The target was the SIS domain-containing protein from Omnitrophica WOR_2 bacterium SM23_72.

Target sequence: MKEAYFQKLNGIFSRVECKNHTGQTLSFDKAVQLVIQWIMRLESEGKKVFLIGNGGSASIASHISIDLLKNAHVRSLTFNDASLLTCISNDLGFEFVFETPIRLLGETGDILFSISSSGRSKNILRATQKARQKGLLVVTFSGFSQNNPLRKLGDINFYVPSPSYGFVEIVHLVICHCIVDHLMQHYRRG

Starting minibinder sequence: SRKLRDDPEYQGRVNMGNVYRFASRMLAKGEADFAIMLLERQLMTHDNPKVKQLAASAIKEFKAKR

Modelled complex:
Amino acid sequence: MKEAYFQKLNGIFSRVECKNHTGQTLSFDKAVQLVIQWIMRLESEGKKVFLIGNGGSASIASHISIDLLKNAHVRSLTFNDASLLTCISNDLGFEFVFETPIRLLGETGDILFSISSSGRSKNILRATQKARQKGLLVVTFSGFSQNNPLRKLGDINFYVPSPSYGFVEIVHLVICHCIVDHLMQHYRRG
Amino acid sequence: SRKLRDDPEYQGRVNMGNVYRFASRMLAKGEADFAIMLLERQLMTHDNPKVKQLAASAIKEFKAKR
Repeated sequence: MKEAYFQKLNGIFSRVECKNHTGQTLSFDKAVQLVIQWIMRLESEGKKVFLIGNGGSASIASHISIDLLKNAHVRSLTFNDASLLTCISNDLGFEFVFETPIRLLGETGDILFSISSSGRSKNILRATQKARQKGLLVVTFSGFSQNNPLRKLGDINFYVPSPSYGFVEIVHLVICHCIVDHLMQHYRRG
Repeated sequence: SRKLRDDPEYQGRVNMGNVYRFASRMLAKGEADFAIMLLERQLMTHDNPKVKQLAASAIKEFKAKR
């Protein structure tokens, strides 16, 4: 059980797919390097990182936002505050809970991490399209179906080829933490 | 006004202007391929023909300066 589980998880890591904004395949290392370069540019331009996700992906967003902010010194935010979510949901609809703050707070050159295991969640797709329109850089994290719509929306798109929420969420968190850990190493050299 | 802010053509032109200015700073810093990518993404993103024309013109300009 234990060894078979980790072997399956390791196999999924080796099959992570990365594509740029034109659908060109990138190596994992190149994709991560590009994201790191974009985040390092934020410091000189006074820009921010936003992270969005539902359920377990909201937890990933909150976790990584804290690490970006506290440890990598990156201006990062989530929109997971309960009164924000209930207000927008009640007044406008749940599909607008992330789009609305991106529309009002997002600026050209900011970065959005859009995290959705299915890549089909309406509130994630709406916010991601709004970010594209406003000229934010977009990094997507998806799974399940390889032709999910979120995978086509980012400037870098990480796809985890698994139908399992558990494996997809674990791998999404590891990719995000890989980005954070390399940023921390850069700023410590500083 | 709020009515103008809700107009999709106006918002598209504002967004394109913001991207153009940011891309211009990136070009000035020697980041030409990055600047062009930002503009190409705008061309792919907007449905409004006038906004798409602005993006296409900017791409041509930046490629000539690369």

All structures and binding effects described here are model predictions, and experiments might show something different.

The first mutant carried Asn18Pro, in the binder's second helix, where the asparagine only grazed the target's Thr108. It ranked far worse than the starting design, which remained the parent. Proline grazed Thr108 too, so the contacts did not explain the loss. The likely cause lay in the backbone, since proline lacks the amide hydrogen that a helix needs for its hydrogen bonds.

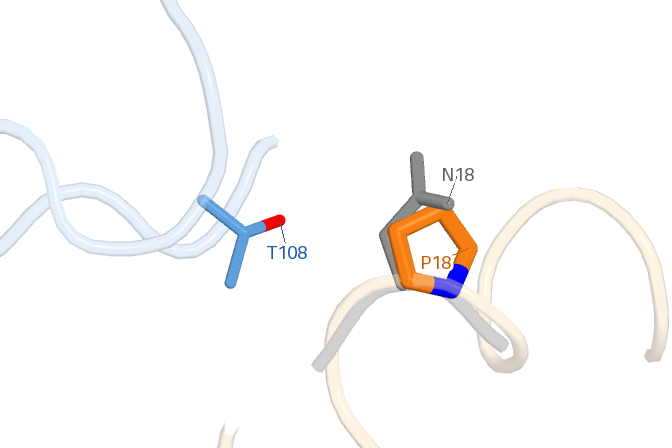
Asn18Pro near the target's Thr108, with the old side chain in gray, the new one in orange and target residues in blue. Each close-up shows one of several predicted models, with close polar atoms joined by dashes; a bond that most other predictions lack is treated as absent in the text.

One turn along the same helix, Phe22Pro replaced a ring that lay against the target's Glu45, Lys47, Thr108 and Gly109. The modelled interface deteriorated severely, and the edit was dropped. The mutant could not be placed on the target with confidence. Proline probably did double harm, removing a broad packing surface and distorting the helix that carried it.

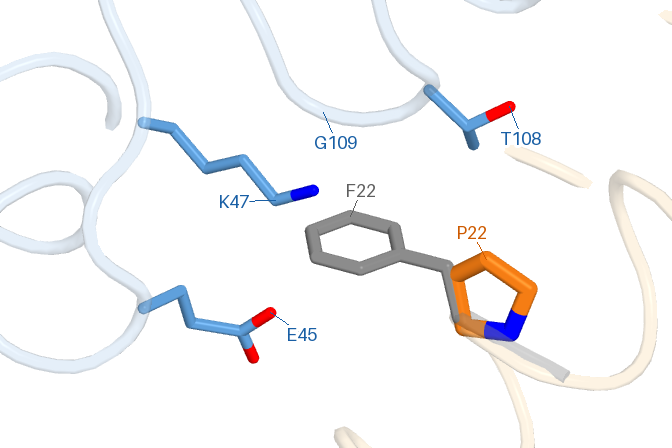
Phe22Pro with the target's Glu45, Lys47, Thr108 and Gly109.

In the binder's third helix, Met37Phe changed a residue that rested on the target's His21. This edit was predicted to improve binding, and the mutant became the parent. Phenylalanine kept the His21 contact and also reached the target's Trp38, Leu137 and Asp155, although the binder's Leu38 lost touch with Leu137. The broad, rigid ring seemed to fill this partly aromatic patch more completely than the slender methionine had.

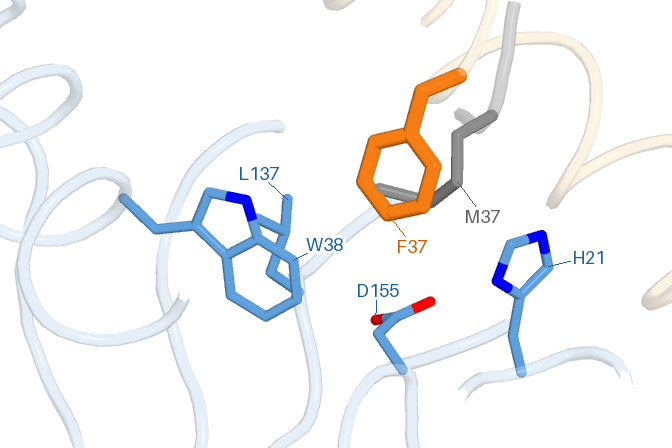
Met37Phe with the target's His21, Trp38, Leu137 and Asp155.

His46Tyr lay in the loop after the third helix, where the histidine leaned on the target's Gln133. The mutant ranked better and took over as parent, now carrying both Phe37 and Tyr46. Tyrosine preserved the packing and added a hydrogen bond to the backbone of Gln133. Nearby, the binder's Thr45 and the backbone of its Arg41 gained hydrogen bonds to the target's Arg132, though the two arginines' positive charges also drew close. The longer aromatic side chain probably anchored this end of the helix more firmly.

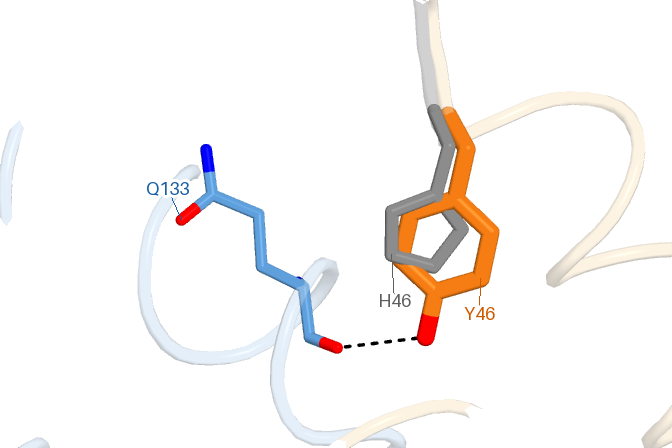
His46Tyr with the target's Gln133.

Arg41Tyr altered a well-connected residue of the binder's third helix. The arginine packed against the target's Asp155, formed a salt bridge with it, and hydrogen-bonded to the backbone of the target's Leu136. Its own backbone bonded to the target's Arg132, whose like charge lay nearby. The edit was predicted to impair binding greatly and was discarded. No reliable binding arrangement emerged. Any relief of charge repulsion was apparently outweighed by the loss of a group able to pair with both a carboxylate and a backbone carbonyl.

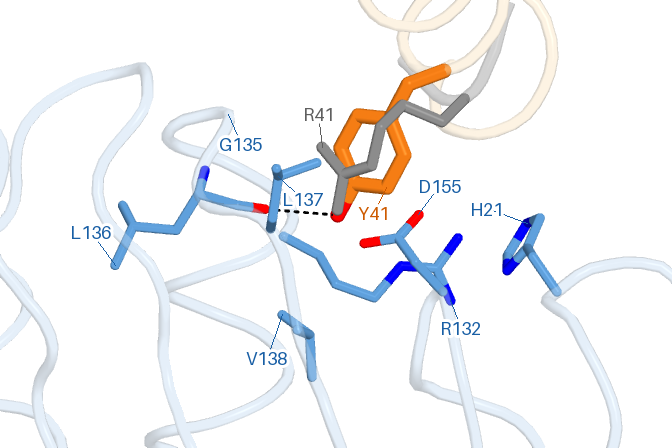
Arg41Tyr with the target's His21, Arg132, Gly135, Leu136, Leu137, Val138 and Asp155.

Phe37Val exchanged the ring lying against the target's His21, Trp38, Leu137 and Asp155 for a small branched side chain. The mutant ranked far below the parent. Valine reached only His21, and the hydrogen bonds from the binder's Arg41 and Gln42 to the target's Arg132 disappeared. An underfilled patch probably let the helix sit differently, with effects beyond the edited position.

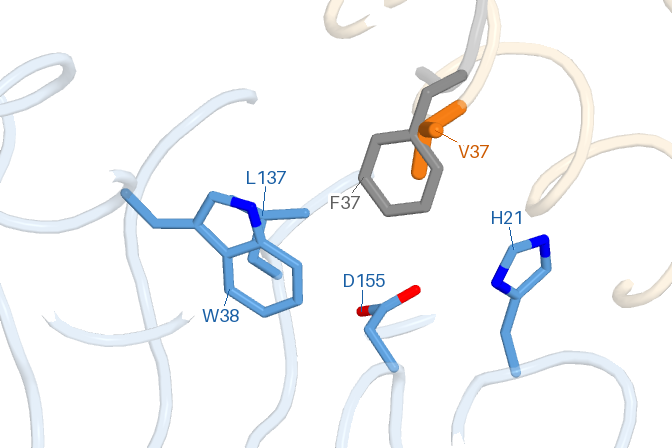
Phe37Val with the target's His21, Trp38, Leu137 and Asp155.

Phe37Ile put a somewhat larger branched residue in place of the same ring. Again the modelled interface deteriorated sharply, and Phe37 stayed. Isoleucine held no lasting contact with the target, and the binder's Arg41 lost its backbone bond to the target's Arg132. Hydrophobicity alone was evidently insufficient. Isoleucine and valine both branch close to the backbone, which may have denied them the reach of phenylalanine.

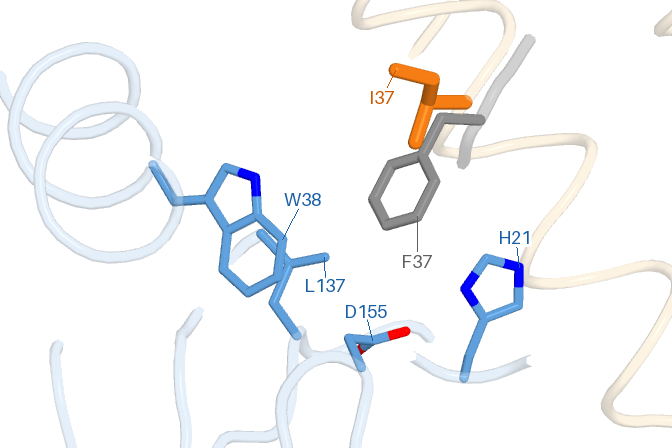
Phe37Ile with the target's His21, Trp38, Leu137 and Asp155.

In the loop between the binder's second and third helices, Glu31Gln neutralized a residue that formed a salt bridge with the target's Arg41. Predicted binding was essentially unchanged, and the parent kept its glutamate. Glutamine hydrogen-bonded to the same arginine and lay against it. A neutral polar partner thus seemed to serve about as well as a charged one.

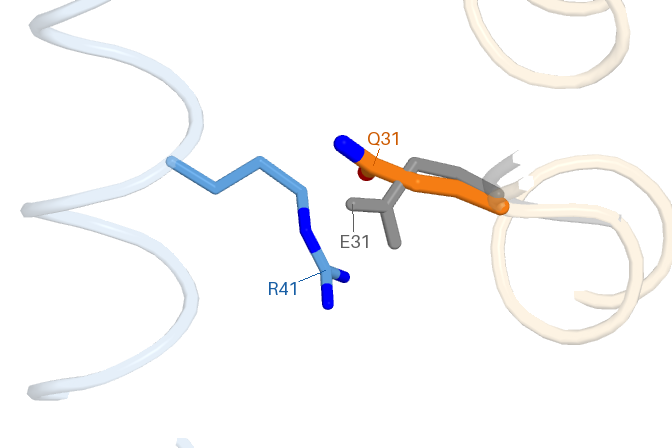
Glu31Gln with the target's Arg41.

Tyr46Thr shortened the binder residue that packed against the target's Gln133 and bonded to its backbone. This mutant ranked much worse and was set aside. Threonine made no persistent target contact. The binder's Arg41 and Gln42 also lost hydrogen bonds to the target's Arg132, and its Met44 left the target's Thr22. Threonine offered a hydroxyl, but presumably on too short a side chain to span the gap.

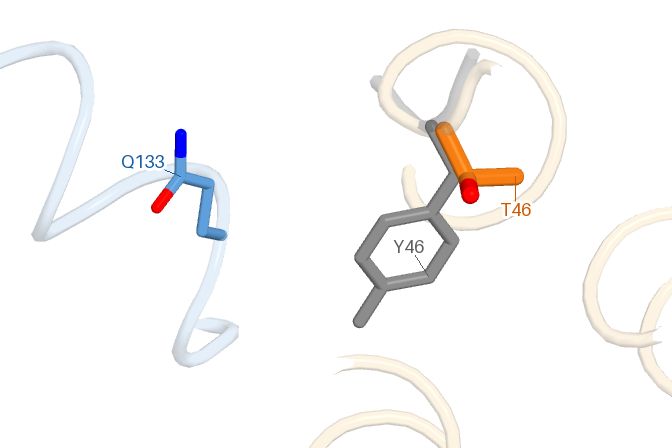
Tyr46Thr with the target's Gln133.

Asn18Gln lengthened by one methylene the binder side chain that brushed the target's Thr108. The mutant ranked about level with the parent and was not adopted. Glutamine made the same marginal contact. This supported the inference that proline had done its damage through the helix backbone, with the side chain mattering little.

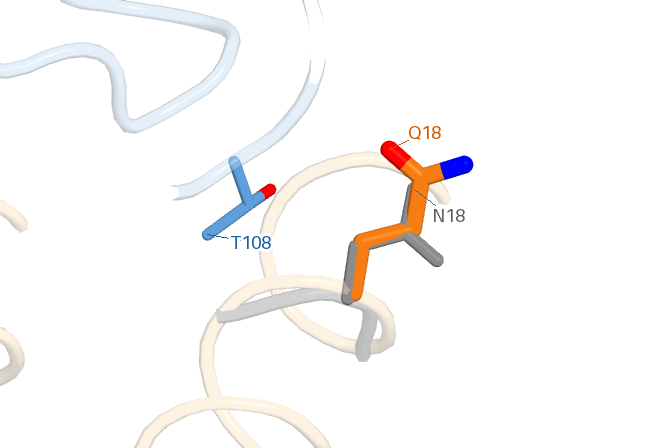
Asn18Gln near the target's Thr108.

Next door, Val19Phe enlarged a binder residue that sat against the target's Thr108. A large impairment of binding was predicted, so valine was retained. The ring touched both Thr108 and the target's Gly135, and the binder's Leu38 regained contact with the target's Leu137. However, the binder's Phe34, Arg41 and Met44 lost contacts with the target's Leu42, Arg132 and Thr22, respectively. The added bulk probably shifted the binder, buying local contact at the expense of the wider fit.

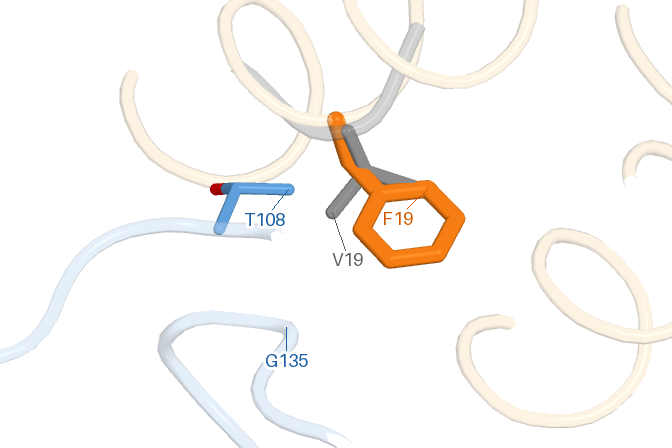
Val19Phe with the target's Thr108 and Gly135.

Phe22Tyr added a hydroxyl to the binder ring that, in this parent, touched the target's Leu42, Glu45, Lys47, Thr108 and Gly109. The modelled interface was neither better nor worse overall, and the parent stood. Tyrosine kept these contacts except for Leu42. Elsewhere, gains such as a hydrogen bond from the binder's Lys29 to the target's Ser44 accompanied losses such as the binder's Phe34 leaving Leu42. The ring appeared to be the useful feature, with the hydroxyl merely tolerated.

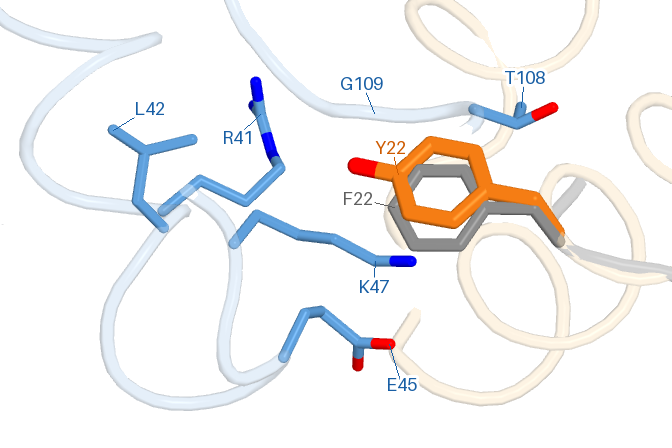
Phe22Tyr with the target's Arg41, Leu42, Glu45, Lys47, Thr108 and Gly109.

With Gln42Ile, a nonpolar residue replaced a third-helix glutamine that hydrogen-bonded to the backbone of the target's Arg132. The mutant ranked worse and was not kept. Isoleucine found no stable contact, and the neighboring binder Arg41 lost its backbone bond to Arg132 as well. A hydrocarbon side chain cannot donate a hydrogen bond, which likely left this part of the target's backbone without a partner.

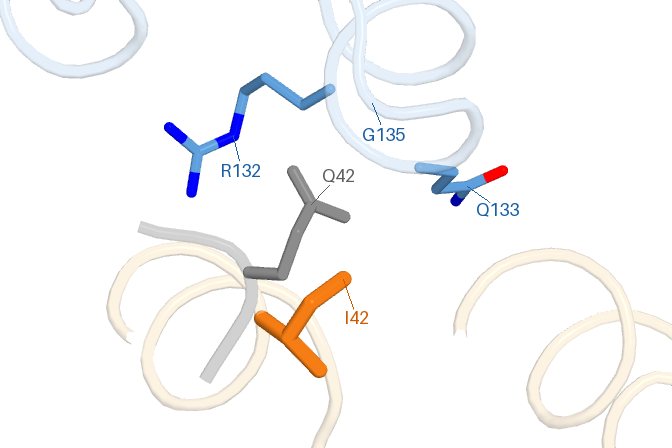
Gln42Ile with the target's Arg132, Gln133 and Gly135.

Phe34Asp introduced a negative charge in the third helix, where the ring had rested against the target's Arg41, Leu42 and Leu137. The edit was predicted to impair binding, and the parent was unchanged. Aspartate formed a salt bridge with that arginine but gave up both leucines. The binder's Phe22, Met26 and Phe37 also lost contacts, with the target's Leu42, Glu45 and Trp38, respectively. The ion pair and a few gains elsewhere apparently could not repay the lost nonpolar packing.

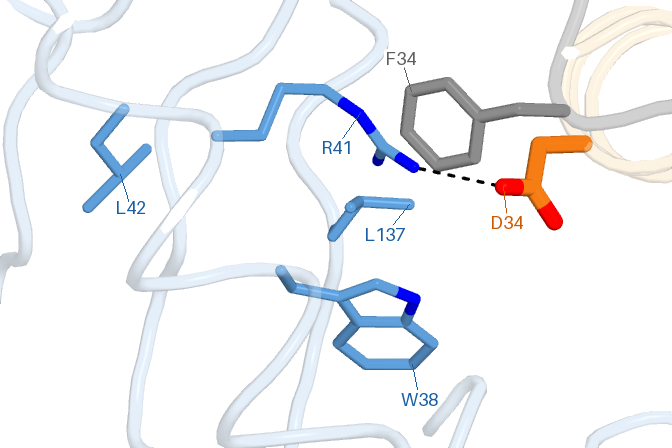
Phe34Asp with the target's Trp38, Arg41, Leu42 and Leu137.

Tyr46Ser removed the ring through which the binder's loop engaged the target's Gln133. The modelled interface deteriorated greatly, and tyrosine stayed in place. Serine had no consistent target contact. Although the binder's Met26 picked up contact with the target's Arg41, the binder's Arg41 and Gln42 again lost their bonds to the target's Arg132. Together with the histidine and threonine variants, this suggested that the position needed an aromatic ring's reach, with tyrosine adding a well-placed hydrogen bond.

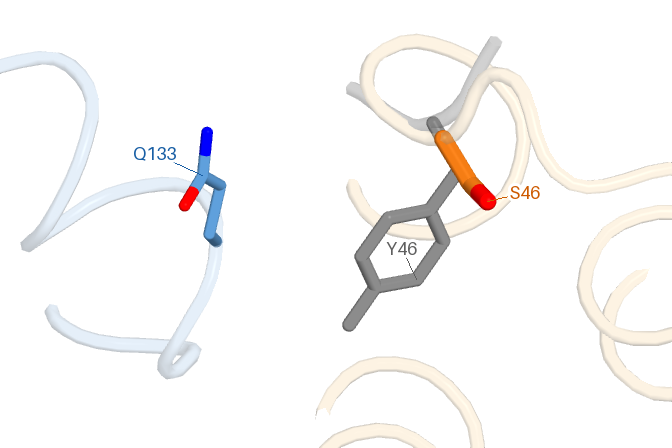
Tyr46Ser with the target's Gln133.

Late in the binder's third helix, Met44Leu changed a residue lying against the target's His21 and Thr22. The ranking hardly moved, and methionine was kept. Leucine only skimmed those same residues. Since looser contact carried no clear cost, close packing here probably contributed little.

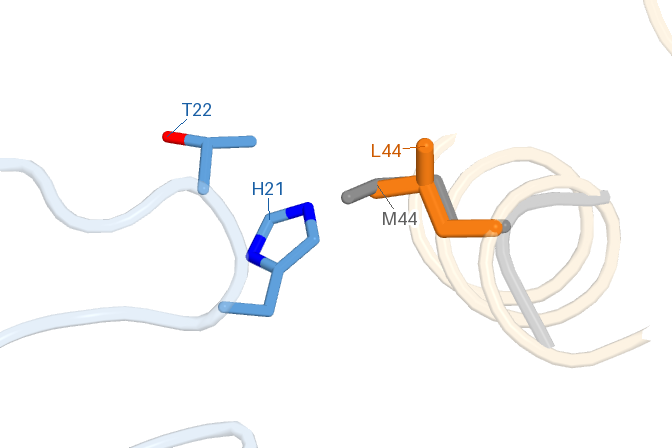
Met44Leu with the target's His21 and Thr22.

Asn18Tyr placed an aromatic ring where the binder's asparagine had made glancing contact with the target's Thr108. No appreciable change in binding was predicted, and the edit was not carried forward. Despite its size, tyrosine engaged Thr108 no more closely. The position seemed to lie at the edge of the interface, where a larger side chain had little to gain.

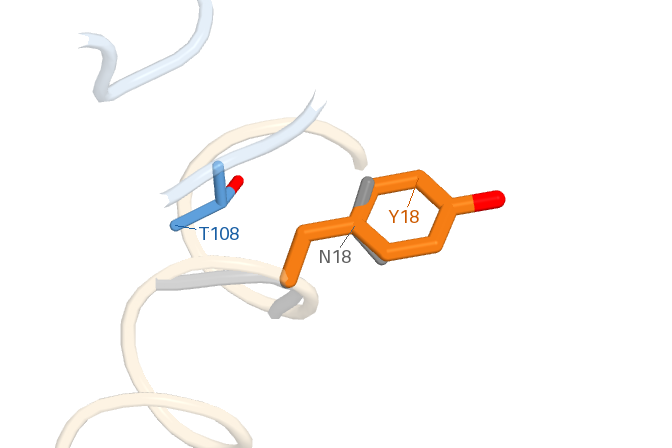
Asn18Tyr near the target's Thr108.

Phe37Asp substituted a short acidic side chain for the binder ring contacting the target's His21, Trp38, Leu137 and Asp155. The mutant ranked far worse and was rejected. Aspartate maintained no contact with the target, and the binder's Arg41 once more lost its backbone bond to the target's Arg132. Like valine and isoleucine, it probably failed to fill the patch, and its charge may also have been repelled by Asp155.

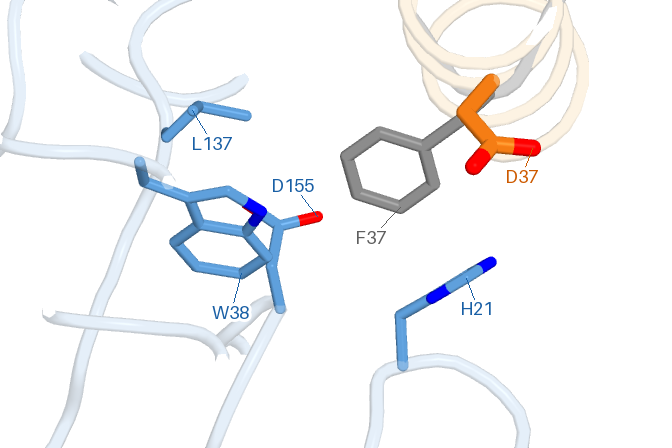
Phe37Asp with the target's His21, Trp38, Leu137 and Asp155.

The best design overall therefore combined Met37Phe and His46Tyr. It ranked far better than the starting design, and its interface was predicted with confidence.

Final minibinder sequence: SRKLRDDPEYQGRVNMGNVYRFASRMLAKGEADFAIFLLERQLMTYDNPKVKQLAASAIKEFKAKR

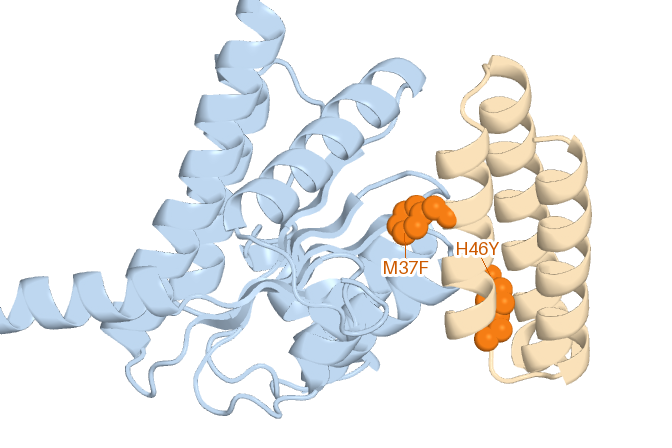
The whole final complex, with the target in pale blue, the binder in pale orange and the side chains that differ from the start as orange spheres.

For this target, the predictions favored a binder that combined aromatic packing with hydrogen bonds to the target's backbone. The preferred rings were phenylalanine at binder position 37 against the target's His21, Trp38 and Leu137, phenylalanine at 34 against its Leu42 and Leu137, and phenylalanine or tyrosine at 22 beside its Glu45, Lys47, Thr108 and Gly109. The favored polar anchors were the binder's Arg41, paired with the target's Asp155 and Leu136 backbone, and its Gln42 and Tyr46, bonded to the target's backbone at Arg132 and Gln133. Binder positions 18, 31 and 44 tolerated some variation without gain.

The predictions disfavored proline in the second helix, a bulky ring in place of the binder's Val19, short or branched side chains at 37 and 46, and aspartate at 34 or 37. They also argued against trading the binder's Arg41 for tyrosine or its Gln42 for isoleucine. New contacts were favored when they extended the existing fit, and were of little use when they came at the cost of the surrounding packing.